Mutating an antibody Fv against a PucR family regulator

The site on this target, a PucR family transcriptional regulator from Bacillaceae, poses a problem of mixed chemistry. Its helices and loops place hydrophobic side chains beside both acidic and basic ones, so a binder must cover nonpolar surface while accommodating charges of either sign.

Target sequence: MLTYLASRNRLDVIRYEDIGLNRLFLNQQPEEIAQFIDEVFLPLTSDNEQKTELEETLLTYFETNRSATKTAKKLHIHINTLYQRLRKIEHLLQLDLSDNEDSLKIQLACHLRSTYS

Starting antibody: VH: DVQLQESGPSLVKPSQTLSLTCSVTGDSIFGFIWSWIRKFPGNRLEYMGYVLEDGGQGYNPSLKSRISITRDTSKNQYYLDLNSVTTEDTATYYCANGLPSYWGQGTLVTVSA VL: DIVLTQSPATLSVTPGNSVSLSCRASQSVDFEFHWYQQKSHESPRLLIKYIERLMSGIPSRFRGRGRGTRFRLSINSVETEDFGMYFCQQGKDPPFTFGGGTKLEIK

This is the structural model for those sequences.
Amino acid sequence: MLTYLASRNRLDVIRYEDIGLNRLFLNQQPEEIAQFIDEVFLPLTSDNEQKTELEETLLTYFETNRSATKTAKKLHIHINTLYQRLRKIEHLLQLDLSDNEDSLKIQLACHLRSTYS
Amino acid sequence: DVQLQESGPSLVKPSQTLSLTCSVTGDSIFGFIWSWIRKFPGNRLEYMGYVLEDGGQGYNPSLKSRISITRDTSKNQYYLDLNSVTTEDTATYYCANGLPSYWGQGTLVTVSA
Amino acid sequence: DIVLTQSPATLSVTPGNSVSLSCRASQSVDFEFHWYQQKSHESPRLLIKYIERLMSGIPSRFRGRGRGTRFRLSINSVETEDFGMYFCQQGKDPPFTFGGGTKLEIK
Repeated sequence: MLTYLASRNRLDVIRYEDIGLNRLFLNQQPEEIAQFIDEVFLPLTSDNEQKTELEETLLTYFETNRSATKTAKKLHIHINTLYQRLRKIEHLLQLDLSDNEDSLKIQLACHLRSTYS
Repeated sequence: DVQLQESGPSLVKPSQTLSLTCSVTGDSIFGFIWSWIRKFPGNRLEYMGYVLEDGGQGYNPSLKSRISITRDTSKNQYYLDLNSVTTEDTATYYCANGLPSYWGQGTLVTVSA
Repeated sequence: DIVLTQSPATLSVTPGNSVSLSCRASQSVDFEFHWYQQKSHESPRLLIKYIERLMSGIPSRFRGRGRGTRFRLSINSVETEDFGMYFCQQGKDPPFTFGGGTKLEIK
């Protein structure tokens, strides 16, 4: 967990209650967190440039709170292209982006990835 | 979850315009294609067309001279206008979202003199 | 337009037996192939997306298979609640066409 706090570039006093969601993972081993992240993103993690685009698209989609319009604008692509990518992501991950539990799993993995990296 | 409900007239005269509204409630999460699909007597489904979140549209070529699908984001609604209807347009009309993953209850529209 | 041809048009089966429904596309639809069920007086219901992905709440006796232009829906040990219409659909190229349907009815 010290690595987590350092990775967020925080030198000030941080209260246990102020780190929010990350409190739930303070006692988790880093390799367990990394394994969870890897399990979620493995089908998109590749040397393949197409899969790199899909990973960026997924991260941006959840960053914009699943807004298609904002995501397409941020990625500088047409919304039709975004829709095609999201369907491919759903197929590759074997997840349903409209399912609440699958979305929570992806959101958590996205959060941990940005924090852990 | 997304919930969809069709509204509009159940009876339309030939040569008039069929106008339907789809009211959307709940969170619109994935599947930003907002579609109209109709089911004819005899159980044949026809994909009529769609509108996207940015207002982009796509129509079945068999209908493209008569169909308009539009949305009003301020009302969480989207619309079907089908011009110059005939008795062959008698069908149950569904609004739908996604693949479609979510379907309205459907509304029967009869075209009759 | 991509044409989807379903066969048979009607399939009569005794509950407990297994069935298989076919759908052929006029050109490849990649992974964008879906199955719907419609029971009397209900809206269509998405059963299987992306060829084989079972939707939440759909019994495991349903199974999708296929690739390219040929697809099948299998129902193992048909139950009385399974009777109704089944439609295939492609999502590759607009218009996102449906097959003509297969009516599954009690023998």

All structures and binding effects described here are computed, and experiments would be needed to confirm them. Antibody residues are marked VH or VL, and all others belong to the target. Numbering runs sequentially along each chain rather than following an antibody scheme.

1. The first step is VH Leu52Thr + VL Lys49Gln. The leucine rests against target Ile79 and Asn80, while the lysine, a framework residue, forms salt bridges with Glu90 and Asp96. For binding to the target, the pair is predicted to be very harmful, and the starting design stays. The variant cannot be placed reliably on the target. Lost nonpolar contact and lost charge pairing are both plausible causes, but this step cannot separate them.

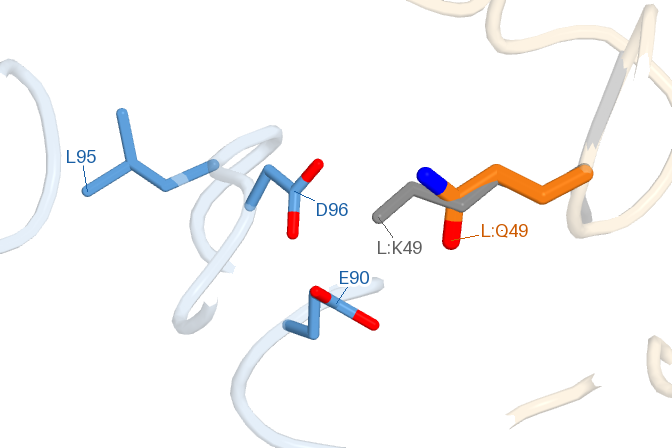
VL Lys49Gln, laid onto the earlier pose, with the old side chain gray, the new one orange, and target Glu90, Leu95 and Asp96 blue. Here and below, any dashes link polar atoms that lie close in one sampled model; the text counts only contacts that most of the models share.

2. Next comes VH Phe32Tyr + VL Tyr50Leu. The phenylalanine contacts target Ala68 and Leu86; the tyrosine lies against Arg87, Glu90 and His91 and hydrogen-bonds to Glu90. The binder bearing both mutations is expected to engage the target less tightly than the best design so far, and is set aside. Its binding geometry is uncertain. One mutation brings a hydroxyl to a nonpolar contact and the other removes a ring and its hydrogen bond, so either could be responsible.

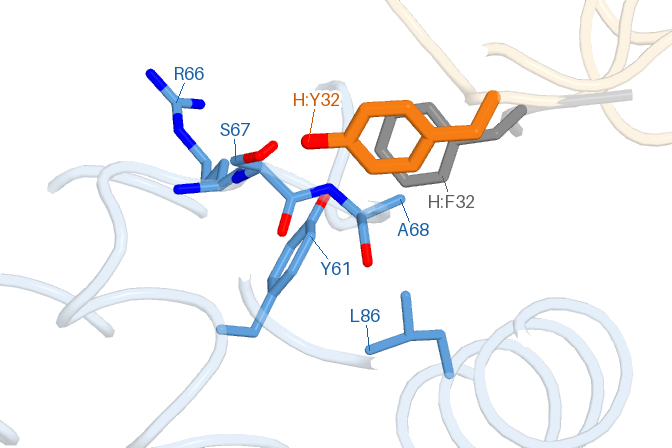
VH Phe32Tyr, laid onto the earlier pose, with target Tyr61, Arg66, Ser67, Ala68 and Leu86.

3. VH Leu52Ser changes only the leucine that meets target Ile79 and Asn80. The variant is predicted to perform far worse than the best design so far and is dropped. No dependable picture of the complex emerges, but a small, polar serine probably cannot cover this surface as leucine does.

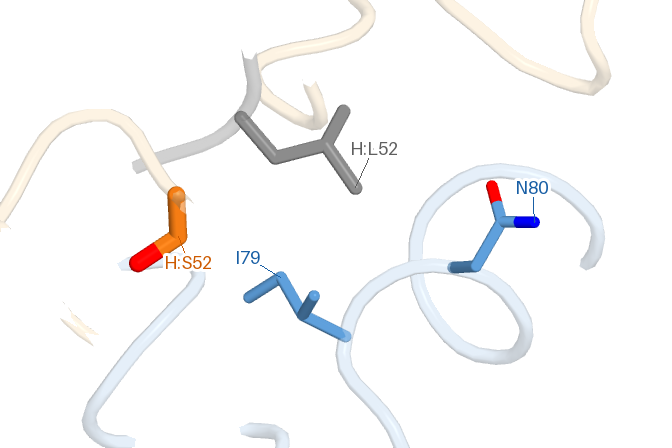
VH Leu52Ser beside target Ile79 and Asn80.

4. VL Glu32Arg reverses the charge of a residue that forms a salt bridge with target Arg87. The modelled interface is much less stable, so glutamate stays. Although the new contacts are unresolved, the likely cost is the lost salt bridge, perhaps compounded by repulsion between two arginines.

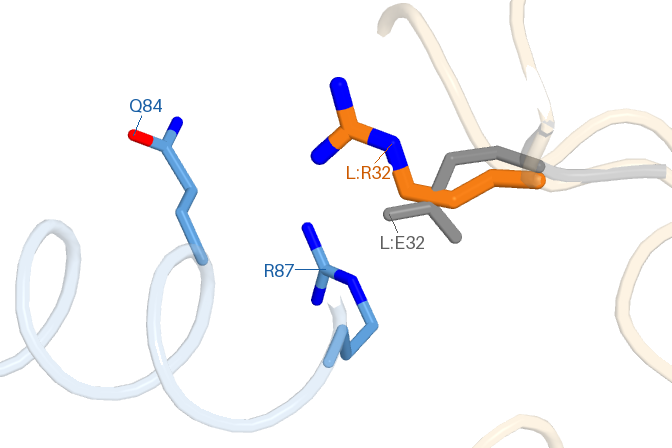
VL Glu32Arg, superimposed on the earlier pose, with target Gln84 and Arg87.

5. VL Tyr50Phe keeps the ring that lies against target Arg87, Glu90 and His91 but removes the hydroxyl that bonds to Glu90. The complex is predicted to be far looser than with the best design so far, and tyrosine is retained. The variant has no trustworthy placement. Since only the hydroxyl differs, a polar group appears to matter among these charged neighbours.

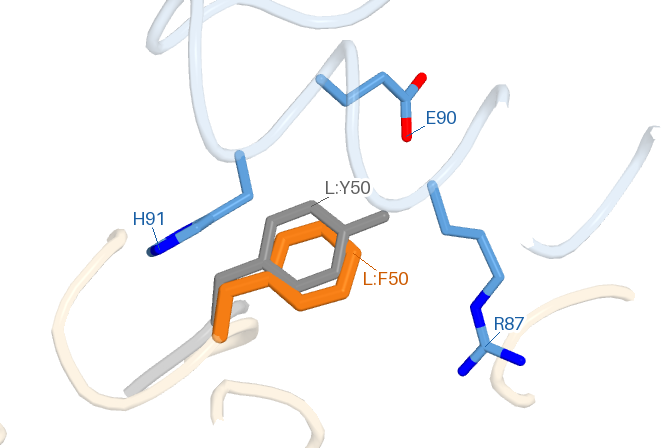
VL Tyr50Phe with target Arg87, Glu90 and His91.

6. VH Gly31Val adds a side chain at a CDR-H1 position with no consistent target contact. For predicted binding, the mutation is essentially inconsequential, and it is not carried forward. Valine finds no lasting partner either. Nearby, VH Ile29 loses its backbone hydrogen bond to target Tyr61, and VH Phe30 loses contact with Leu86 and Arg87, which suggests that this loop can adjust at little cost.

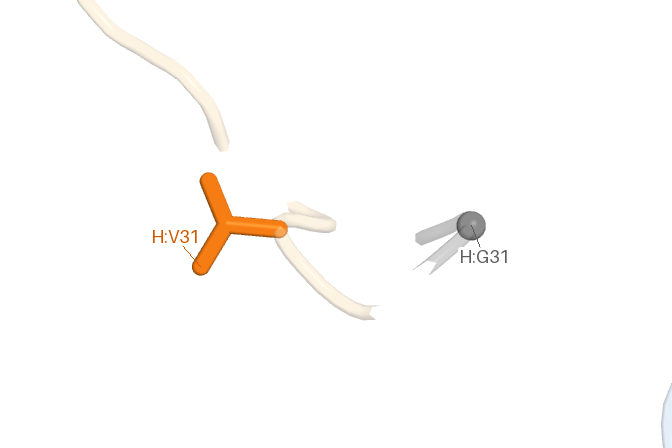
VH Gly31Val, with the earlier binder laid onto the new pose and no target residue close enough to draw.

7. VH Gly31Tyr + VL Phe31Asn changes the same glycine along with a phenylalanine that leans on target Arg87, Lys88 and His91. This binder is expected to engage the target much less tightly than the best design so far, and is discarded. How it would sit is unclear. Asparagine may fail to cover the hydrocarbon stems of the arginine and lysine, or the added tyrosine may crowd its loop.

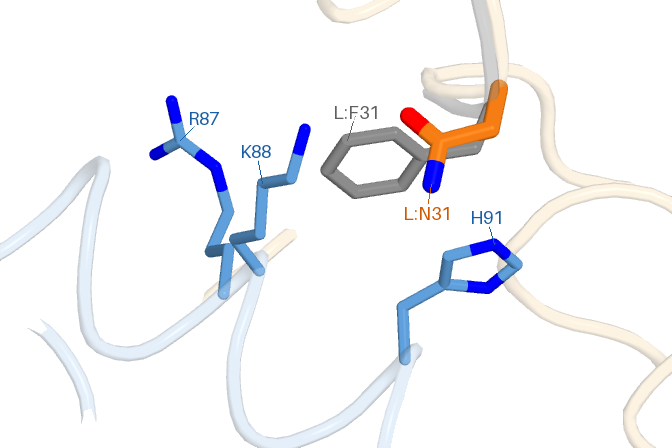
VL Phe31Asn, laid onto the earlier pose, with target Arg87, Lys88 and His91.

8. VH Ser101Lys replaces a CDR-H3 serine that makes no sustained contact with the target. The variant is predicted to perform better and becomes the best design so far. The lysine forms a salt bridge with target Asp96 and a hydrogen bond to Ser98, probably because it reaches farther than serine and brings a complementary charge. These gains apparently outweigh the contacts that VH Ile29 loses with Tyr61 and Arg66, and VH Phe30 with Leu86.

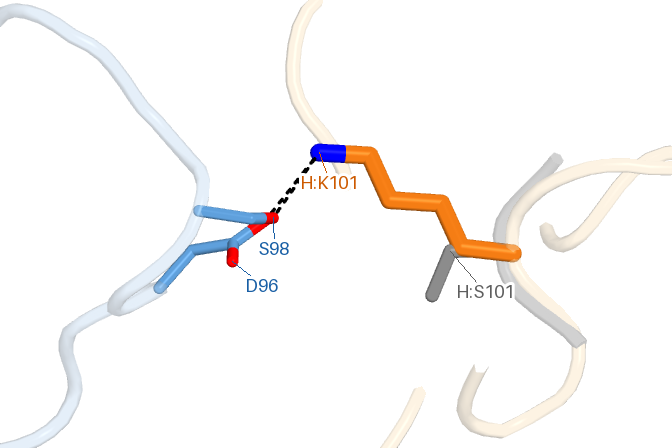
VH Ser101Lys with target Asp96 and Ser98.

9. With VH Lys101 in place, the next step is VH Gly31Arg + VH Tyr102Glu. The glycine has no regular partner, and the tyrosine only grazes target Ser98. The interface is predicted to be more stable, and both mutations are kept. The arginine just brushes Ala68 and the glutamate holds no contact, so their own interactions hardly explain the gain. It may be indirect, since VH Ile29 regains Arg66 and VH Phe30 picks up Leu86 and Leu97. Neither mutation can be credited alone.

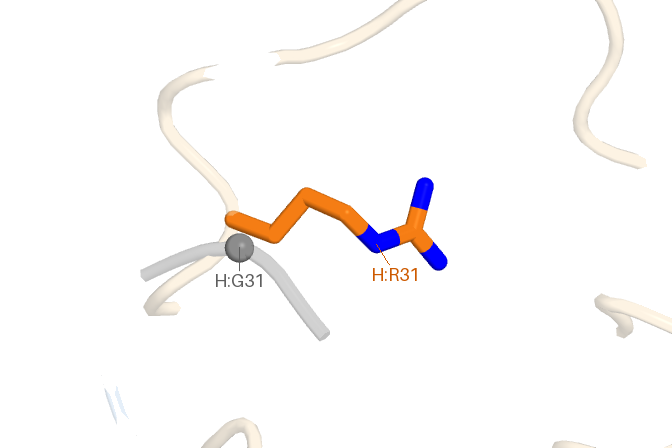
VH Gly31Arg, with no target residue near enough to draw.

10. VH Glu53Leu alters a CDR-H2 residue in glancing contact with target Thr69 and Ile79. The computed complex is far looser than with the best design so far, so the mutation is rejected. There is no reliable pose to inspect, and the faint original contacts do not explain so large an effect. The glutamate might support the loop's shape or the local charge balance.

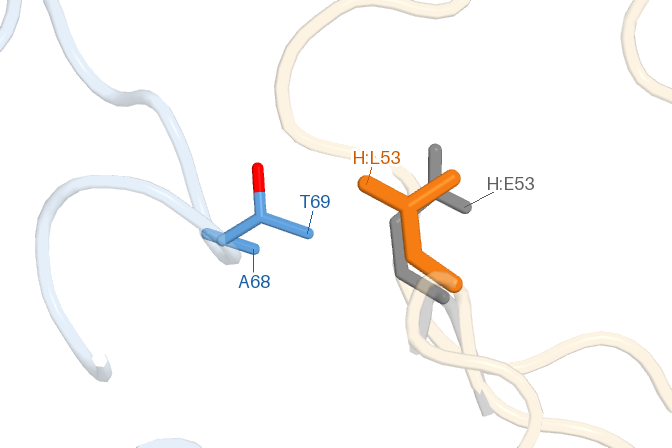
VH Glu53Leu, superimposed on the earlier pose, with target Ala68 and Thr69.

11. VH Phe30Val replaces a ring that at this stage contacts target Tyr83, Leu86, Leu97 and Ser98. For binding, the mutation is predicted to be harmful, and phenylalanine stays. Valine keeps no steady contact, probably because it is too short to span this patch. The surroundings also shift: VH Phe32 trades Tyr83 for Ser98, and VH Arg31 comes close to the like-charged target Arg66.

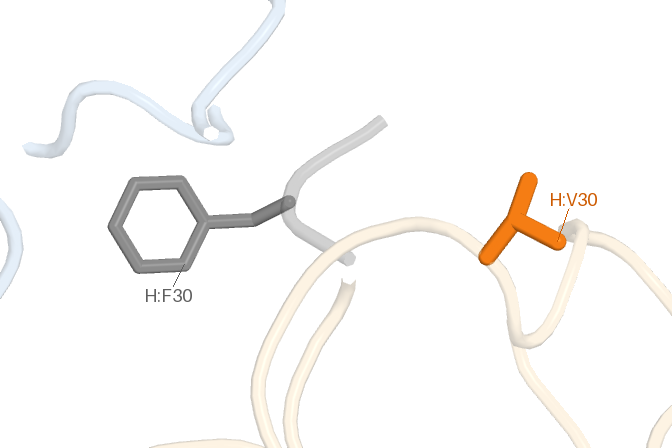
VH Phe30Val, with the earlier binder laid onto the new pose and no target residue close enough to draw.

12. VL Tyr50Asp revisits the tyrosine that contacts target Arg87, Glu90 and His91 and hydrogen-bonds to Glu90. The resulting binder is expected to engage the target less tightly than the best design so far, and is not kept. Aspartate forms a salt bridge with Arg87, but the tyrosine's interactions disappear, VL Glu32 stops packing against Arg87, and VL Lys49 now lies near that positive charge. The new ion pair seemingly cannot repay these costs.

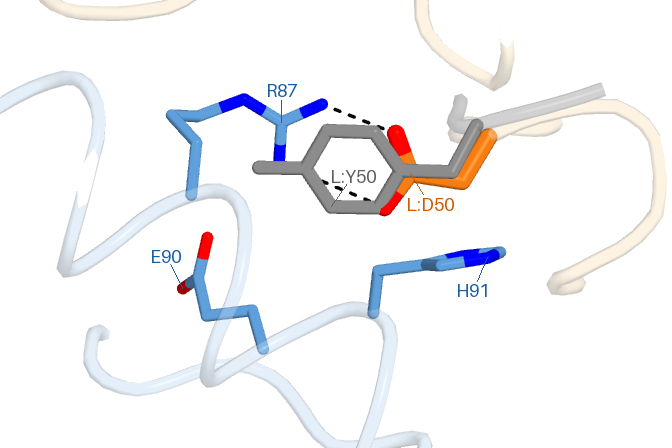
VL Tyr50Asp with target Arg87, Glu90 and His91.

13. VH Ile33Val + VH Leu52Ile shortens the isoleucine touching target Tyr83 and moves the branch point of the leucine touching Ile79 and Asn80. The variant is predicted to perform far worse than the best design so far and is dropped. Valine still meets Tyr83, the new isoleucine keeps Ile79 but loses Asn80, and VL Gly91 gains a backbone hydrogen bond to Arg87. These modest differences do not account well for the large loss, though exact shape may matter at one or both positions.

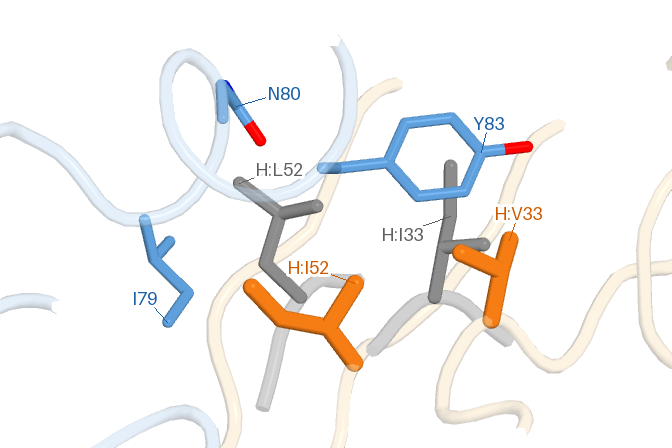
VH Ile33Val + VH Leu52Ile with target Ile79, Asn80 and Tyr83.

14. VL Glu32Ala puts a small, neutral residue in place of the glutamate that lies against target Arg87 and pairs with its charge. The modelled interface is much less stable, and glutamate is again retained. The variant's position on the target is uncertain. Because alanine adds no repelling charge, this result and step 4 together suggest that losing the glutamate is costly in itself.

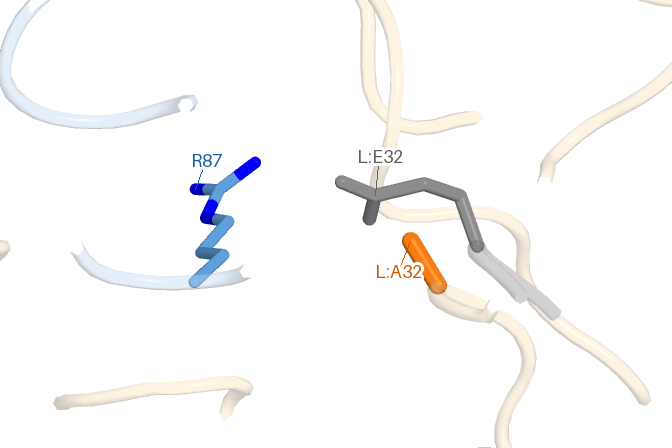
VL Glu32Ala beside target Arg87.

15. VL Arg53Met replaces an arginine that contacts target Gln94 and Leu95, hydrogen-bonds to the Gln94 backbone and forms a salt bridge with Asp102. The complex is predicted to be tighter, making this the best design so far. Methionine gives up the polar bonds and lies along Gln94, Leu95 and Asp96, while VL Lys49 gains packing against Asp96. A flexible, nonpolar side chain may suit this loop because it covers the surface without the cost of stripping water from a charge.

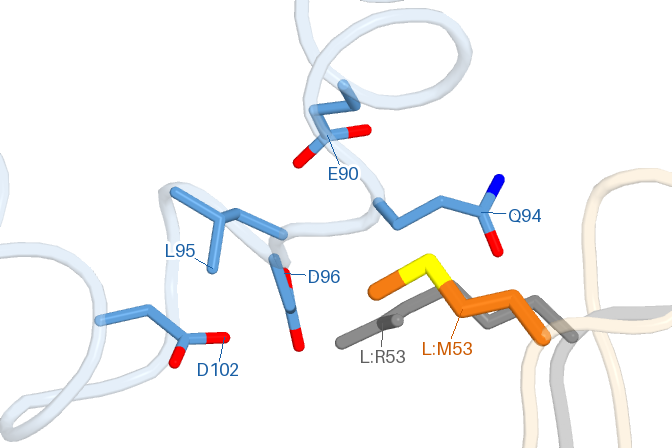
VL Arg53Met with target Glu90, Gln94, Leu95, Asp96 and Asp102.

16. VH Ile33Met + VH Glu102Tyr changes the isoleucine against target Tyr83 and restores tyrosine where glutamate has no steady partner. For predicted binding, the pair makes little difference, and the best design so far stands. Methionine loses the Tyr83 contact, and tyrosine skims Ser98. VH Phe32 and VH Leu52 gain interactions with Tyr83, and VL Glu52 bonds to Gln94, while VH Phe30 and VH Phe32 lose some packing. The gains and losses may roughly cancel.

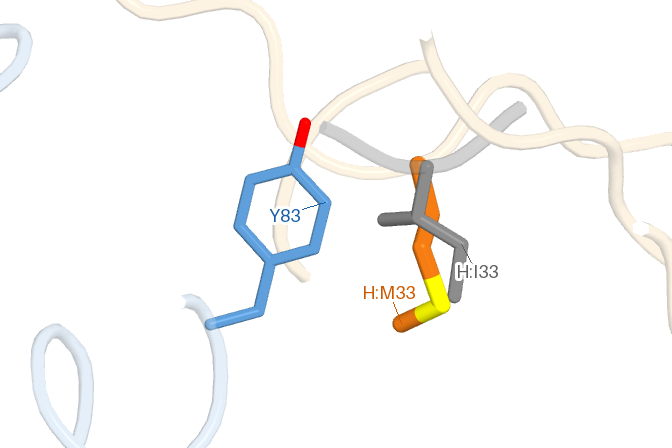
VH Ile33Met beside target Tyr83.

The best design overall comes from step 15 and carries VH Gly31Arg + VH Ser101Lys + VH Tyr102Glu + VL Arg53Met. It is predicted to bind far better than the starting antibody, and its interface is modelled with confidence.

Final antibody: VH: DVQLQESGPSLVKPSQTLSLTCSVTGDSIFRFIWSWIRKFPGNRLEYMGYVLEDGGQGYNPSLKSRISITRDTSKNQYYLDLNSVTTEDTATYYCANGLPKEWGQGTLVTVSA VL: DIVLTQSPATLSVTPGNSVSLSCRASQSVDFEFHWYQQKSHESPRLLIKYIEMLMSGIPSRFRGRGRGTRFRLSINSVETEDFGMYFCQQGKDPPFTFGGGTKLEIK

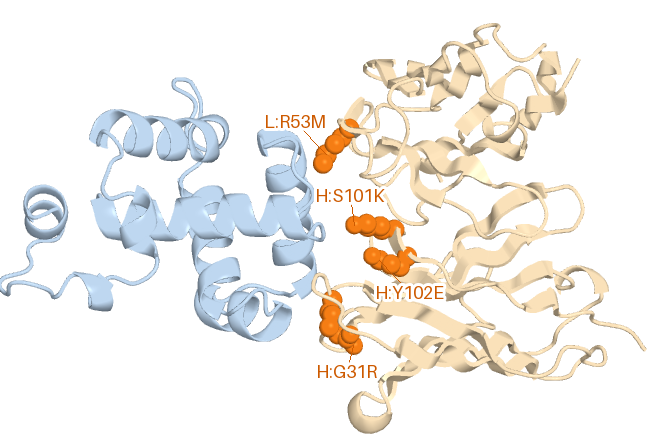
The whole final complex, with the target pale blue, the binder pale orange and the side chains that differ from the start as orange spheres.

On the VH side, the predictions favor large hydrophobic residues against the target's nonpolar surface. VH Phe30 spans target Tyr83, Leu97 and Ser98, while VH Phe32 meets Tyr61, Ala68, Leu82, Tyr83 and Leu86. VH Ile33 adds to the cover of Tyr83, and VH Leu52 and VH Asp54 sit against Asn80 and Ile79, respectively. Single mutations support the need for bulk at VH Phe30 and VH Leu52.

Around the target's charges, the predictions favor complementary partners: acidic VL Glu32 for Arg87, basic VL Lys49 for Glu90 and Asp96, and the long VH Lys101 for Asp96 and Ser98. The rings of VL Phe31 and VL Tyr50 lie against Arg87 and His91, with the tyrosine hydroxyl bonded to Glu90. Along target Gln94 to Asp96, VL Met53 is preferred to arginine. VH Arg31 and VH Glu102 are favored as a pair, with their separate contributions unresolved.

The predictions argue against shrinking VH Phe30 or VH Leu52, neutralizing or reversing VL Glu32, taking the hydroxyl or ring from VL Tyr50, and replacing VH Glu53 with leucine, however lightly that glutamate seems to touch the target.